Q: The target is the LPS assembly lipoprotein LptE from Hyphomicrobiales.

Target sequence: MSLLVSACGFTPLYAPHGQDIGIVSTLASIAVQAPNDSVNRALRISLEDKLHANGLAAPQYTLVLTSALTKSDVALQQDTEVTRSNLTLRTTFNLQNLETGETEYQAKAFGIVAYNRVTSEFANIIAERDAEARVANQVAQEIHTKLAIYFERLTSQQGAS

Starting minibinder: PHYNMAALFGDDEMAELRKVLAAVRRGDTEEAKRIFSALFGLDPEKTELTPESFREFWRAIVQ

The predicted pose of the binder on its target:
């Protein structure tokens, strides 16, 4: 039953077709599971903000996140103190369908940010937490994009006839 | 109750930081150091904490 999908971009923004509503509703039905440490908490919150931007729907999927955070120093010169650090966040995500119990989609995302280190322990705690939030947002955006593409492909295959 | 604090520090971490603030306000610097160092995995013997330095830190995270 190929319905009201418009060809060549005649879809009005203010009167969305079922595909647009269906994908928005599907993303809103994804429950995010992540560990409760600082970077994973930032990742979960950022991703939930993107997936649930138009409201929360009854759960149809669980998205399970597994992350690795790496800190590395970017040395400037041998005769200077380390003044810059990079954070790299690598996340594997598994989209599990609650009805079938199966993983439908699995992929990876990553982000990298830098922050400056100073002599103040307090300032470094703040700077590191801010960097974690920034890299988490990069990864959350990538995950959101990949999920949207996955469901768009799925819907297009089902509705193209 | 602000959304941005959850992005930097979780509710359990904020509860511990409020205990540090209370200790600072009553002048119990050793208790403040103990709680703060335990929270961030620091050596309490090497942690420099004054009422002023902690209040500056607290202000930065609650803005």

A: All structures and changes in binding described here are computed predictions, unconfirmed by measurement.

Q: What does the first round, M5L+R25E, do for the binder?

A: The predicted effect is positive, and this design becomes the baseline. M5, in a loop, has no stable contact, whereas L5 rests against the target's I126. The binder's F54 also picks up target F122. Position 25, in helix 1, makes no lasting contact either way. Added hydrophobic packing is a plausible explanation, though the two swaps are not separated.

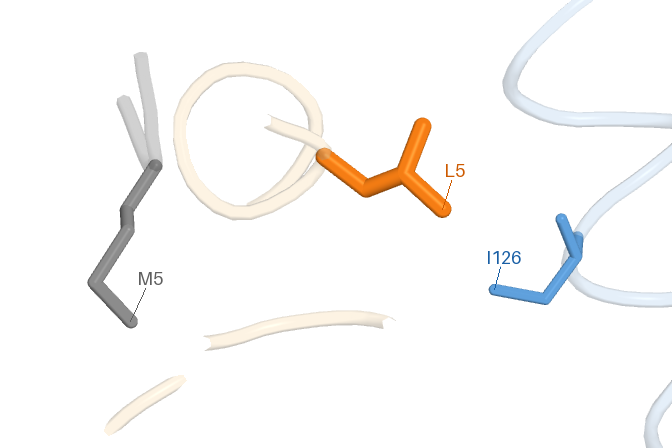
M5L near target I126, with the old binder laid onto the new pose; in close-ups the old side chain is gray, the new one orange and target residues blue. Here and below, any dashes link polar atoms that lie close in one sampled model; the text goes by what most predictions agree on, which may be fewer bonds.

Q: How does F9L+F40I fare?

A: It is predicted to be very damaging, so the baseline stays. Beforehand, the binder's loop residue F9 lies against target I125 and R129, and F40 in helix 2 meets I125. The variant cannot be placed reliably on the target. Smaller aliphatic side chains may fail to replace the broad surface of one or both rings.

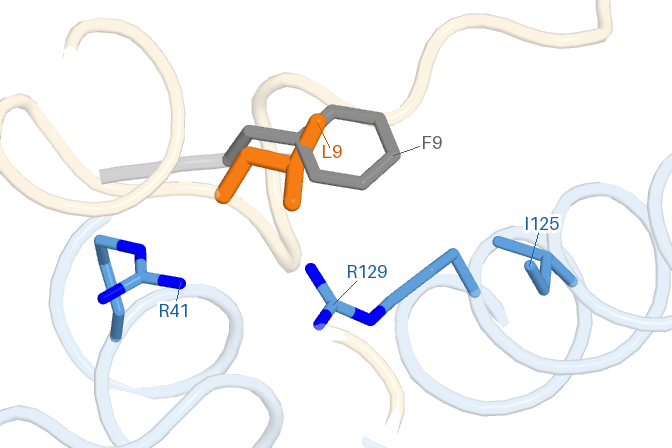
F9L with target R41, I125 and R129, the variant laid onto the earlier design's pose.

Q: What about T47V+L49M?

A: The pair is predicted to be tolerated, with no real gain, and is not kept. In the binder's loop, V47 loses threonine's glancing touch on target E121, while M49 settles against target F122, which leucine only grazes. Binder L42 also gains packing with E121.

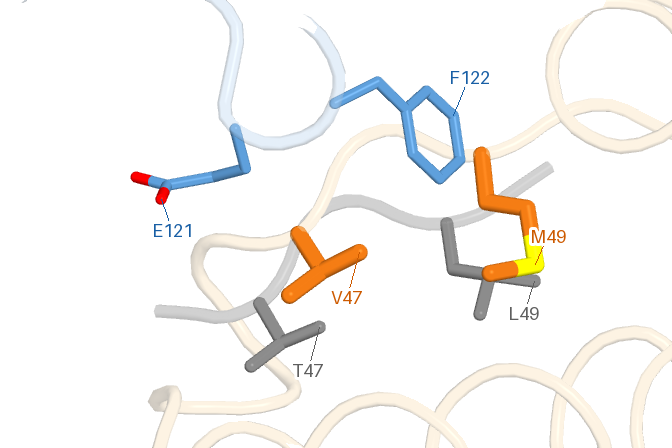
L49M and T47V with target E121 and F122.

Q: And K46M+F54H?

A: This comes out behind in the prediction and is dropped. Loop residue K46 brushes target E121, and methionine loses that contact along with the positive charge. In helix 3, H54 still meets target F122, but binder F57 loses target I125. The more polar histidine may suit this hydrophobic patch less well, although either swap could be responsible.

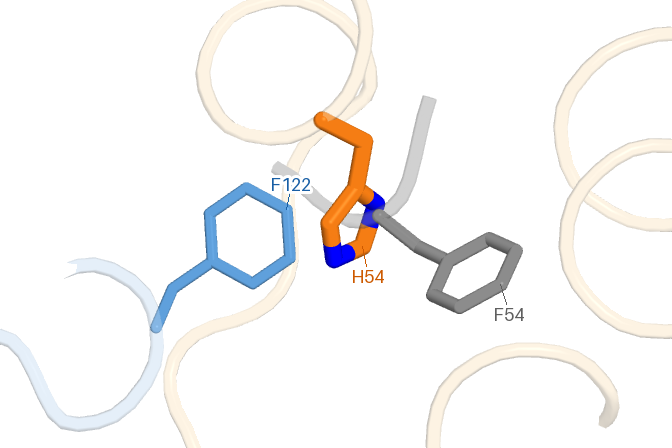
F54H beside target F122.

Q: What happens with N4P+V62Q?

A: It is predicted to be highly advantageous and becomes the baseline. Neither loop position 4 nor position 62 in helix 3 holds a target contact, before or after. Elsewhere, binder Y3 gains target I45 and L5 gains target R129 and D130, while L8 loses its backbone hydrogen bond to R129. Proline restricts the backbone and might favor a loop shape that presents its neighbors well, but a contribution from Q62 cannot be excluded.

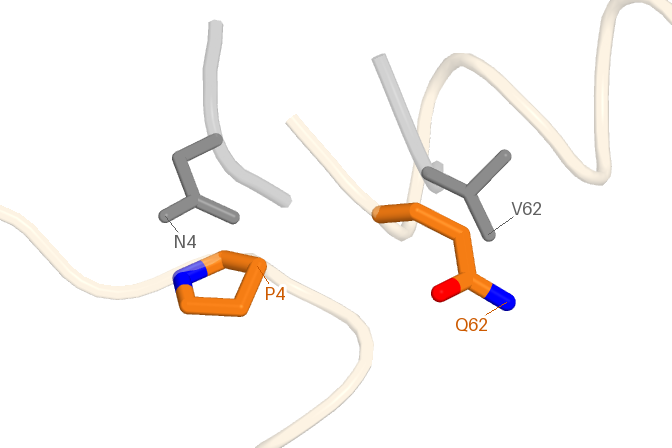
N4P and V62Q, with no target residue close enough to draw.

Q: What is the effect of D12E+L49I?

A: It is predicted to be harmless but no improvement, so the baseline stands. Position 12 in helix 1 stays acidic and has no stable target contact. I49 lies against target F122 as L49 now does, consistent with a conservative exchange.

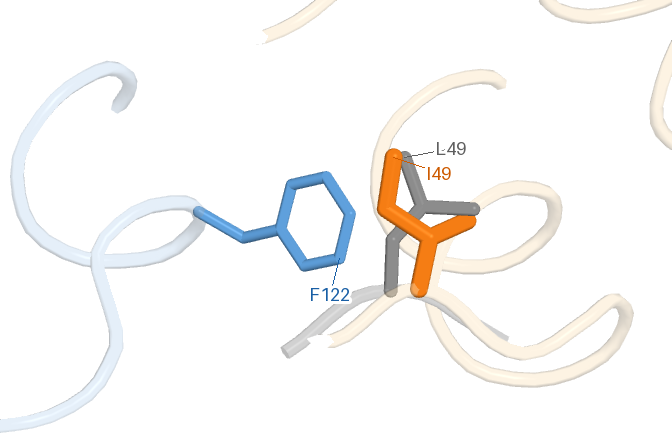
L49I beside target F122.

Q: How does G10A+L49V compare?

A: It comes out about level in the prediction and is not carried forward. Loop position 10 only skims target R41 either way, and the smaller V49 still reaches target F122. R41 loses its salt bridge with binder E13 but gains a hydrogen bond to the A7 backbone and packing with L8. These changes may offset each other.

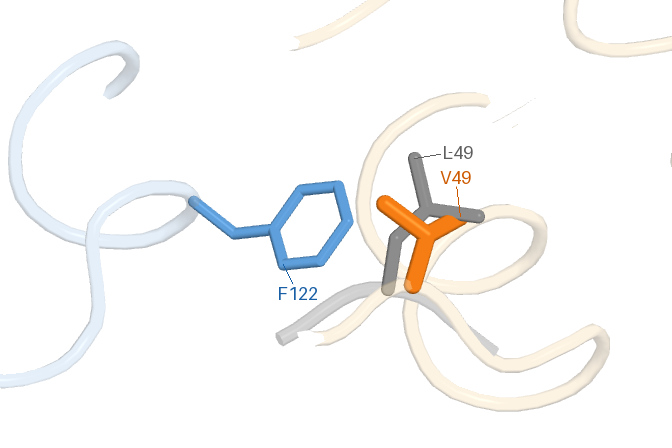
L49V beside target F122.

Q: What does Y3E+F36L do?

A: It is expected to hurt and is set aside. The binder's loop residue Y3 leans on target I45, a contact glutamate loses. In helix 2, F36 spans target F122 and I125, while leucine keeps only F122. Binder L5 loses target R129 and D130, and L8 loses target A42. In return, L8 gains D130 and a backbone hydrogen bond to R129, and binder I61 reaches target I126. Those gains apparently do not make up for removing one or both aromatic rings.

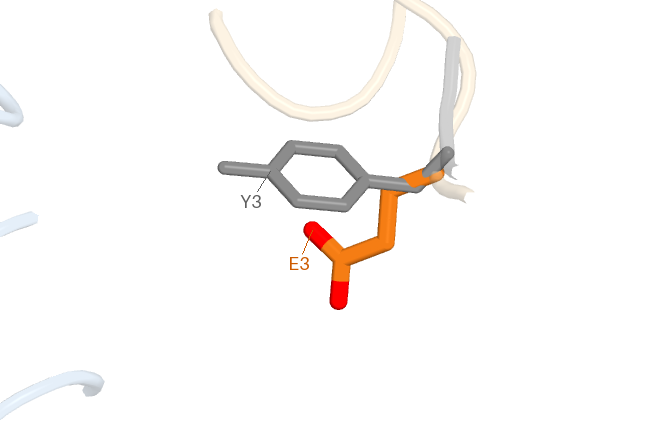
Y3E, with the old binder laid onto the new pose and no target residue near enough to draw.

Q: And the round with P1M+F9V?

A: The predicted effect is strongly negative, leaving the baseline unchanged. There, binder P1 sits against target D49 and F9 against target R129. The variant has no dependable bound arrangement, so its contacts are unknown. A second large setback involving F9 suggests that the ring matters, though P1M may add to the cost.

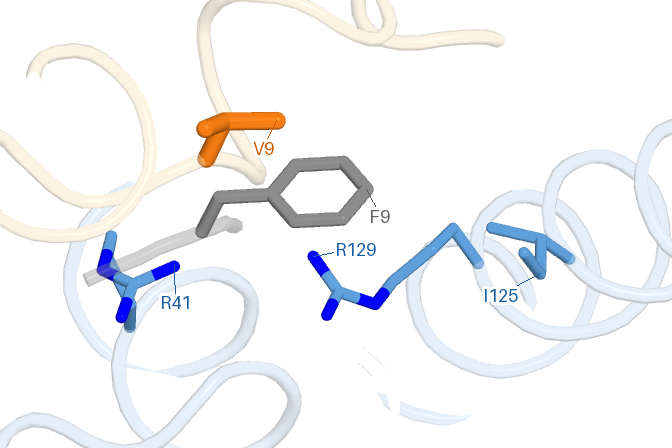
F9V with target R41, I125 and R129.

Q: Where does Y3M+L8F land?

A: It comes out behind in the prediction and is not kept. M3 retains tyrosine's contact with target I45. The binder's loop residue L8 nestles among target S38, A42, R129 and A133. Phenylalanine keeps A42, A133 and the backbone hydrogen bond to target R41, but trades S38 and R129 for I45. This round alone cannot show whether that shift or the loss of tyrosine is costly.

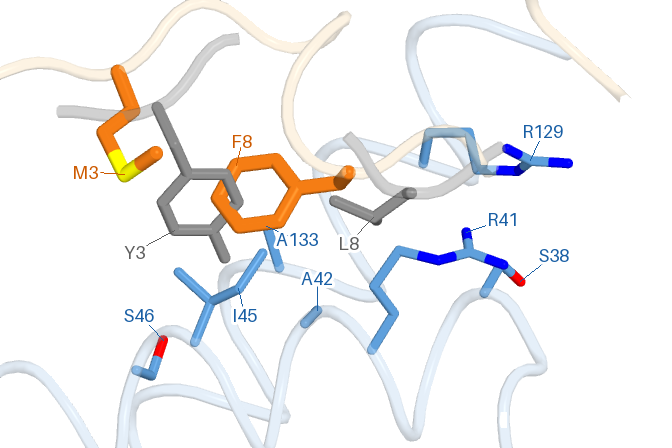
L8F and Y3M with target S38, R41, A42, I45, S46, R129 and A133.

Q: What about L8Q+F57I?

A: This is predicted to be very harmful, and the baseline holds. The swaps put a polar amide in L8's largely nonpolar niche and remove the helix 3 ring that spans target F122, I125 and I126. No trustworthy placement emerges for the variant. Either swap could plausibly undermine the hydrophobic packing.

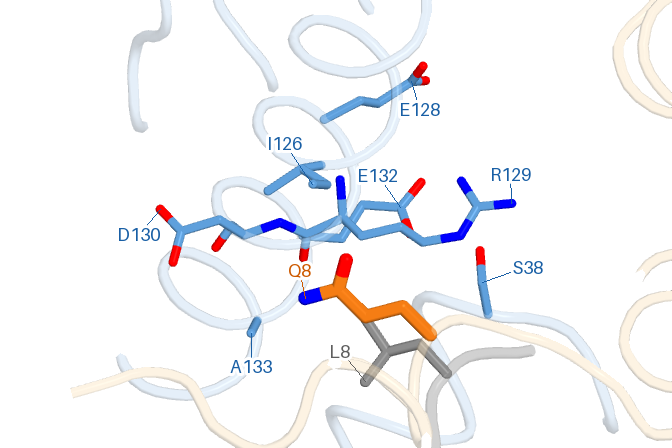
L8Q with target residues including S38, R129 and A133, the variant laid onto the earlier design's pose.

Q: How does F9E+G10Q turn out?

A: It is expected to hurt greatly and is discarded. In the baseline, F9 rests on target R129 and G10 grazes target R41; how the variant would sit is uncertain. Glutamate might seem a natural partner for arginine, but the result suggests that charge cannot replace the ring's packing. Losing glycine's flexibility could also matter.

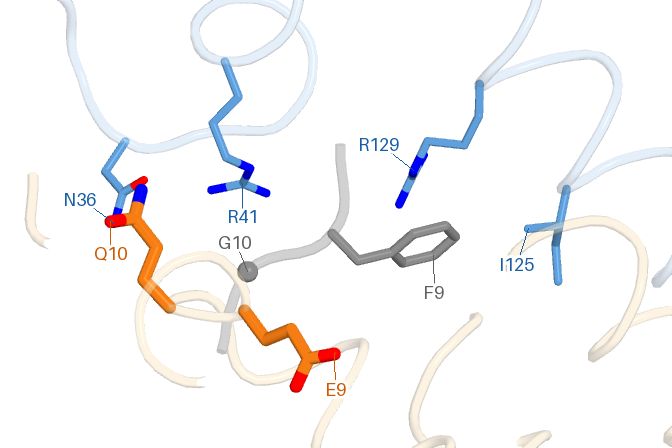
G10Q and F9E with target N36, R41, I125 and R129, the variant laid onto the earlier design's pose.

Q: What comes of L8F+L49N?

A: The predicted effect is neutral, so the baseline remains. F8 again exchanges target S38 and R129 for I45, and N49 gives up leucine's contact with target F122. Binder T47 now meets F122, Y3 hydrogen-bonds to target D49, and E13 loses its salt bridge to target R41. Tolerance of F8 here points toward Y3M as the earlier liability, although the new contacts could be masking a cost.

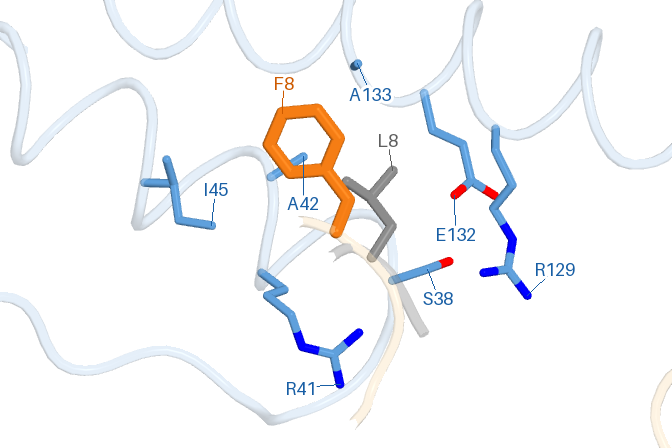
L8F with target S38, R41, A42, I45, R129, E132 and A133.

Q: What does T47V+L49M do on the present baseline?

A: It is expected to help, and both swaps join the baseline. Position 47 has no persistent target contact as threonine or valine, and position 49 meets target F122 as leucine or methionine, so the contacts do not explain the gain. The same pair is neutral before N4P+V62Q, suggesting that its value depends on the rest of the binder.

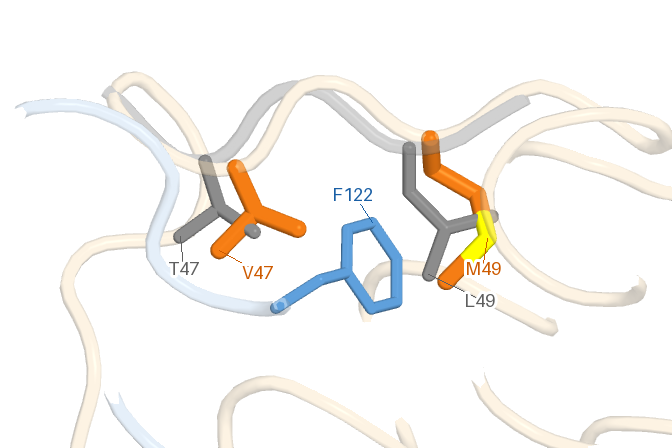
L49M and T47V with target F122.

Q: And F9L+L42I?

A: It comes out far behind in the prediction and is dropped. Binder F9 covers target I125 and R129, whereas L9 merely brushes R41 and R129. The binder's loop residue L42 presses on target E121, while I42 only skims E121 and I125. Binder F40 gains R129, but P1, L5 and L8 lose target D49, D130 and S38, respectively. Both swaps preserve hydrophobicity, so size and shape probably matter.

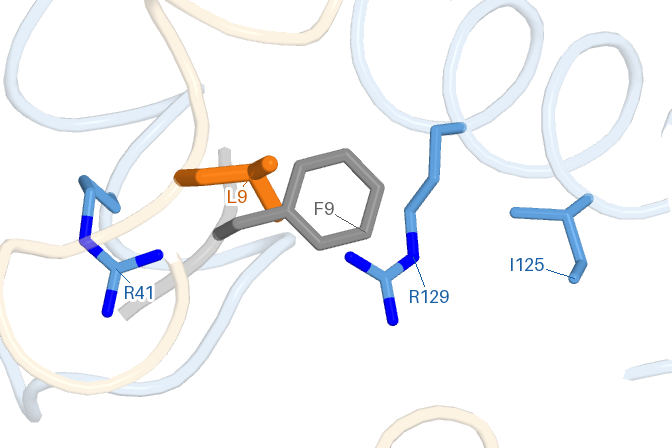
F9L with target R41, I125 and R129.

Q: How does L42K+E48F fare?

A: It is predicted to be severely damaging and is not kept. K42 retains leucine's packing on target E121 and adds a salt bridge, while loop position 48 only grazes target F122 either way. Binder L8 gains a backbone hydrogen bond to target R129, but P1 loses target D49 and L5 loses R129 and D130. Those losses may outweigh the new charge pair, with neither swap singled out.

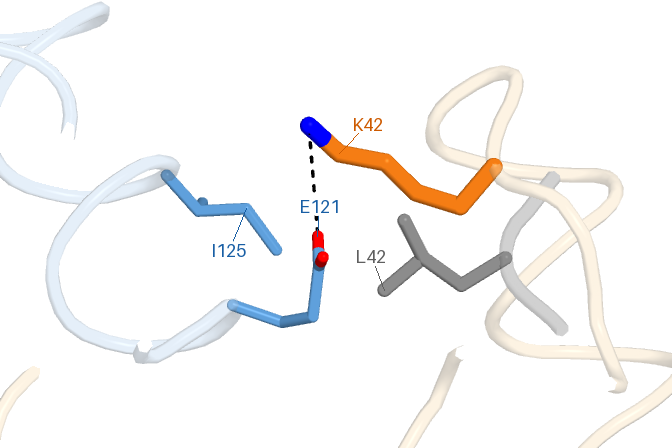
L42K with target E121 and I125.

Q: Which design is best overall?

A: The one carrying N4P+M5L+R25E+T47V+L49M+V62Q. It comes out far ahead of the start in the prediction, with a confidently modelled interface.

Final sequence: PHYPLAALFGDDEMAELRKVLAAVERGDTEEAKRIFSALFGLDPEKVEMTPESFREFWRAIQQ

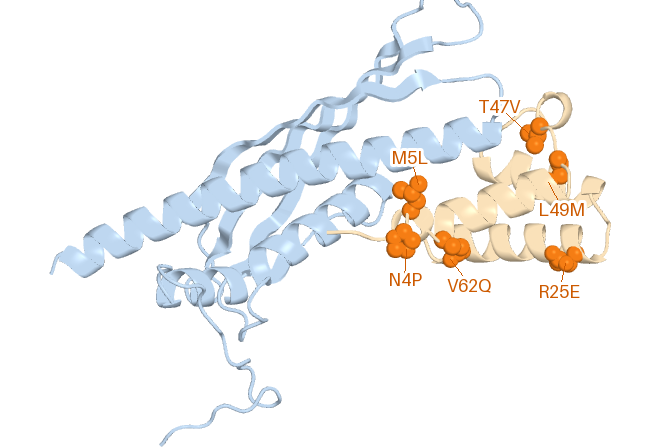
The whole final complex, with the target pale blue, the binder pale orange and side chains that differ from the start as orange spheres.

Q: What does this target want from a binder?

A: The predictions favor broad hydrophobic coverage of the target's helical F122, I125 and I126. Binder F36, F40, F54 and F57 supply aromatic rings there, supported by M49 and S53, with L42 against target E121. Position 49 accepts several side chains, with methionine alongside V47 preferred in the final setting. The case for phenylalanine at binder position 9, against target I125 and R129, is especially consistent: every replacement accompanies a large predicted loss, though always with another swap.

In the binder's N-terminal loop, the predictions favor P1 on target D49, tyrosine at position 3 on I45, leucine at 5 on R129 and D130, and a hydrophobic residue at 8 near A42. Target R41 takes a hydrogen bond from the L8 backbone and a salt bridge from binder E13, though that bridge appears replaceable. P4 and Q62 are favored together despite having no direct contact.

The predictions argue against shrinking the interface rings, making the central hydrophobic residues polar, or adding a salt bridge at the expense of packing elsewhere.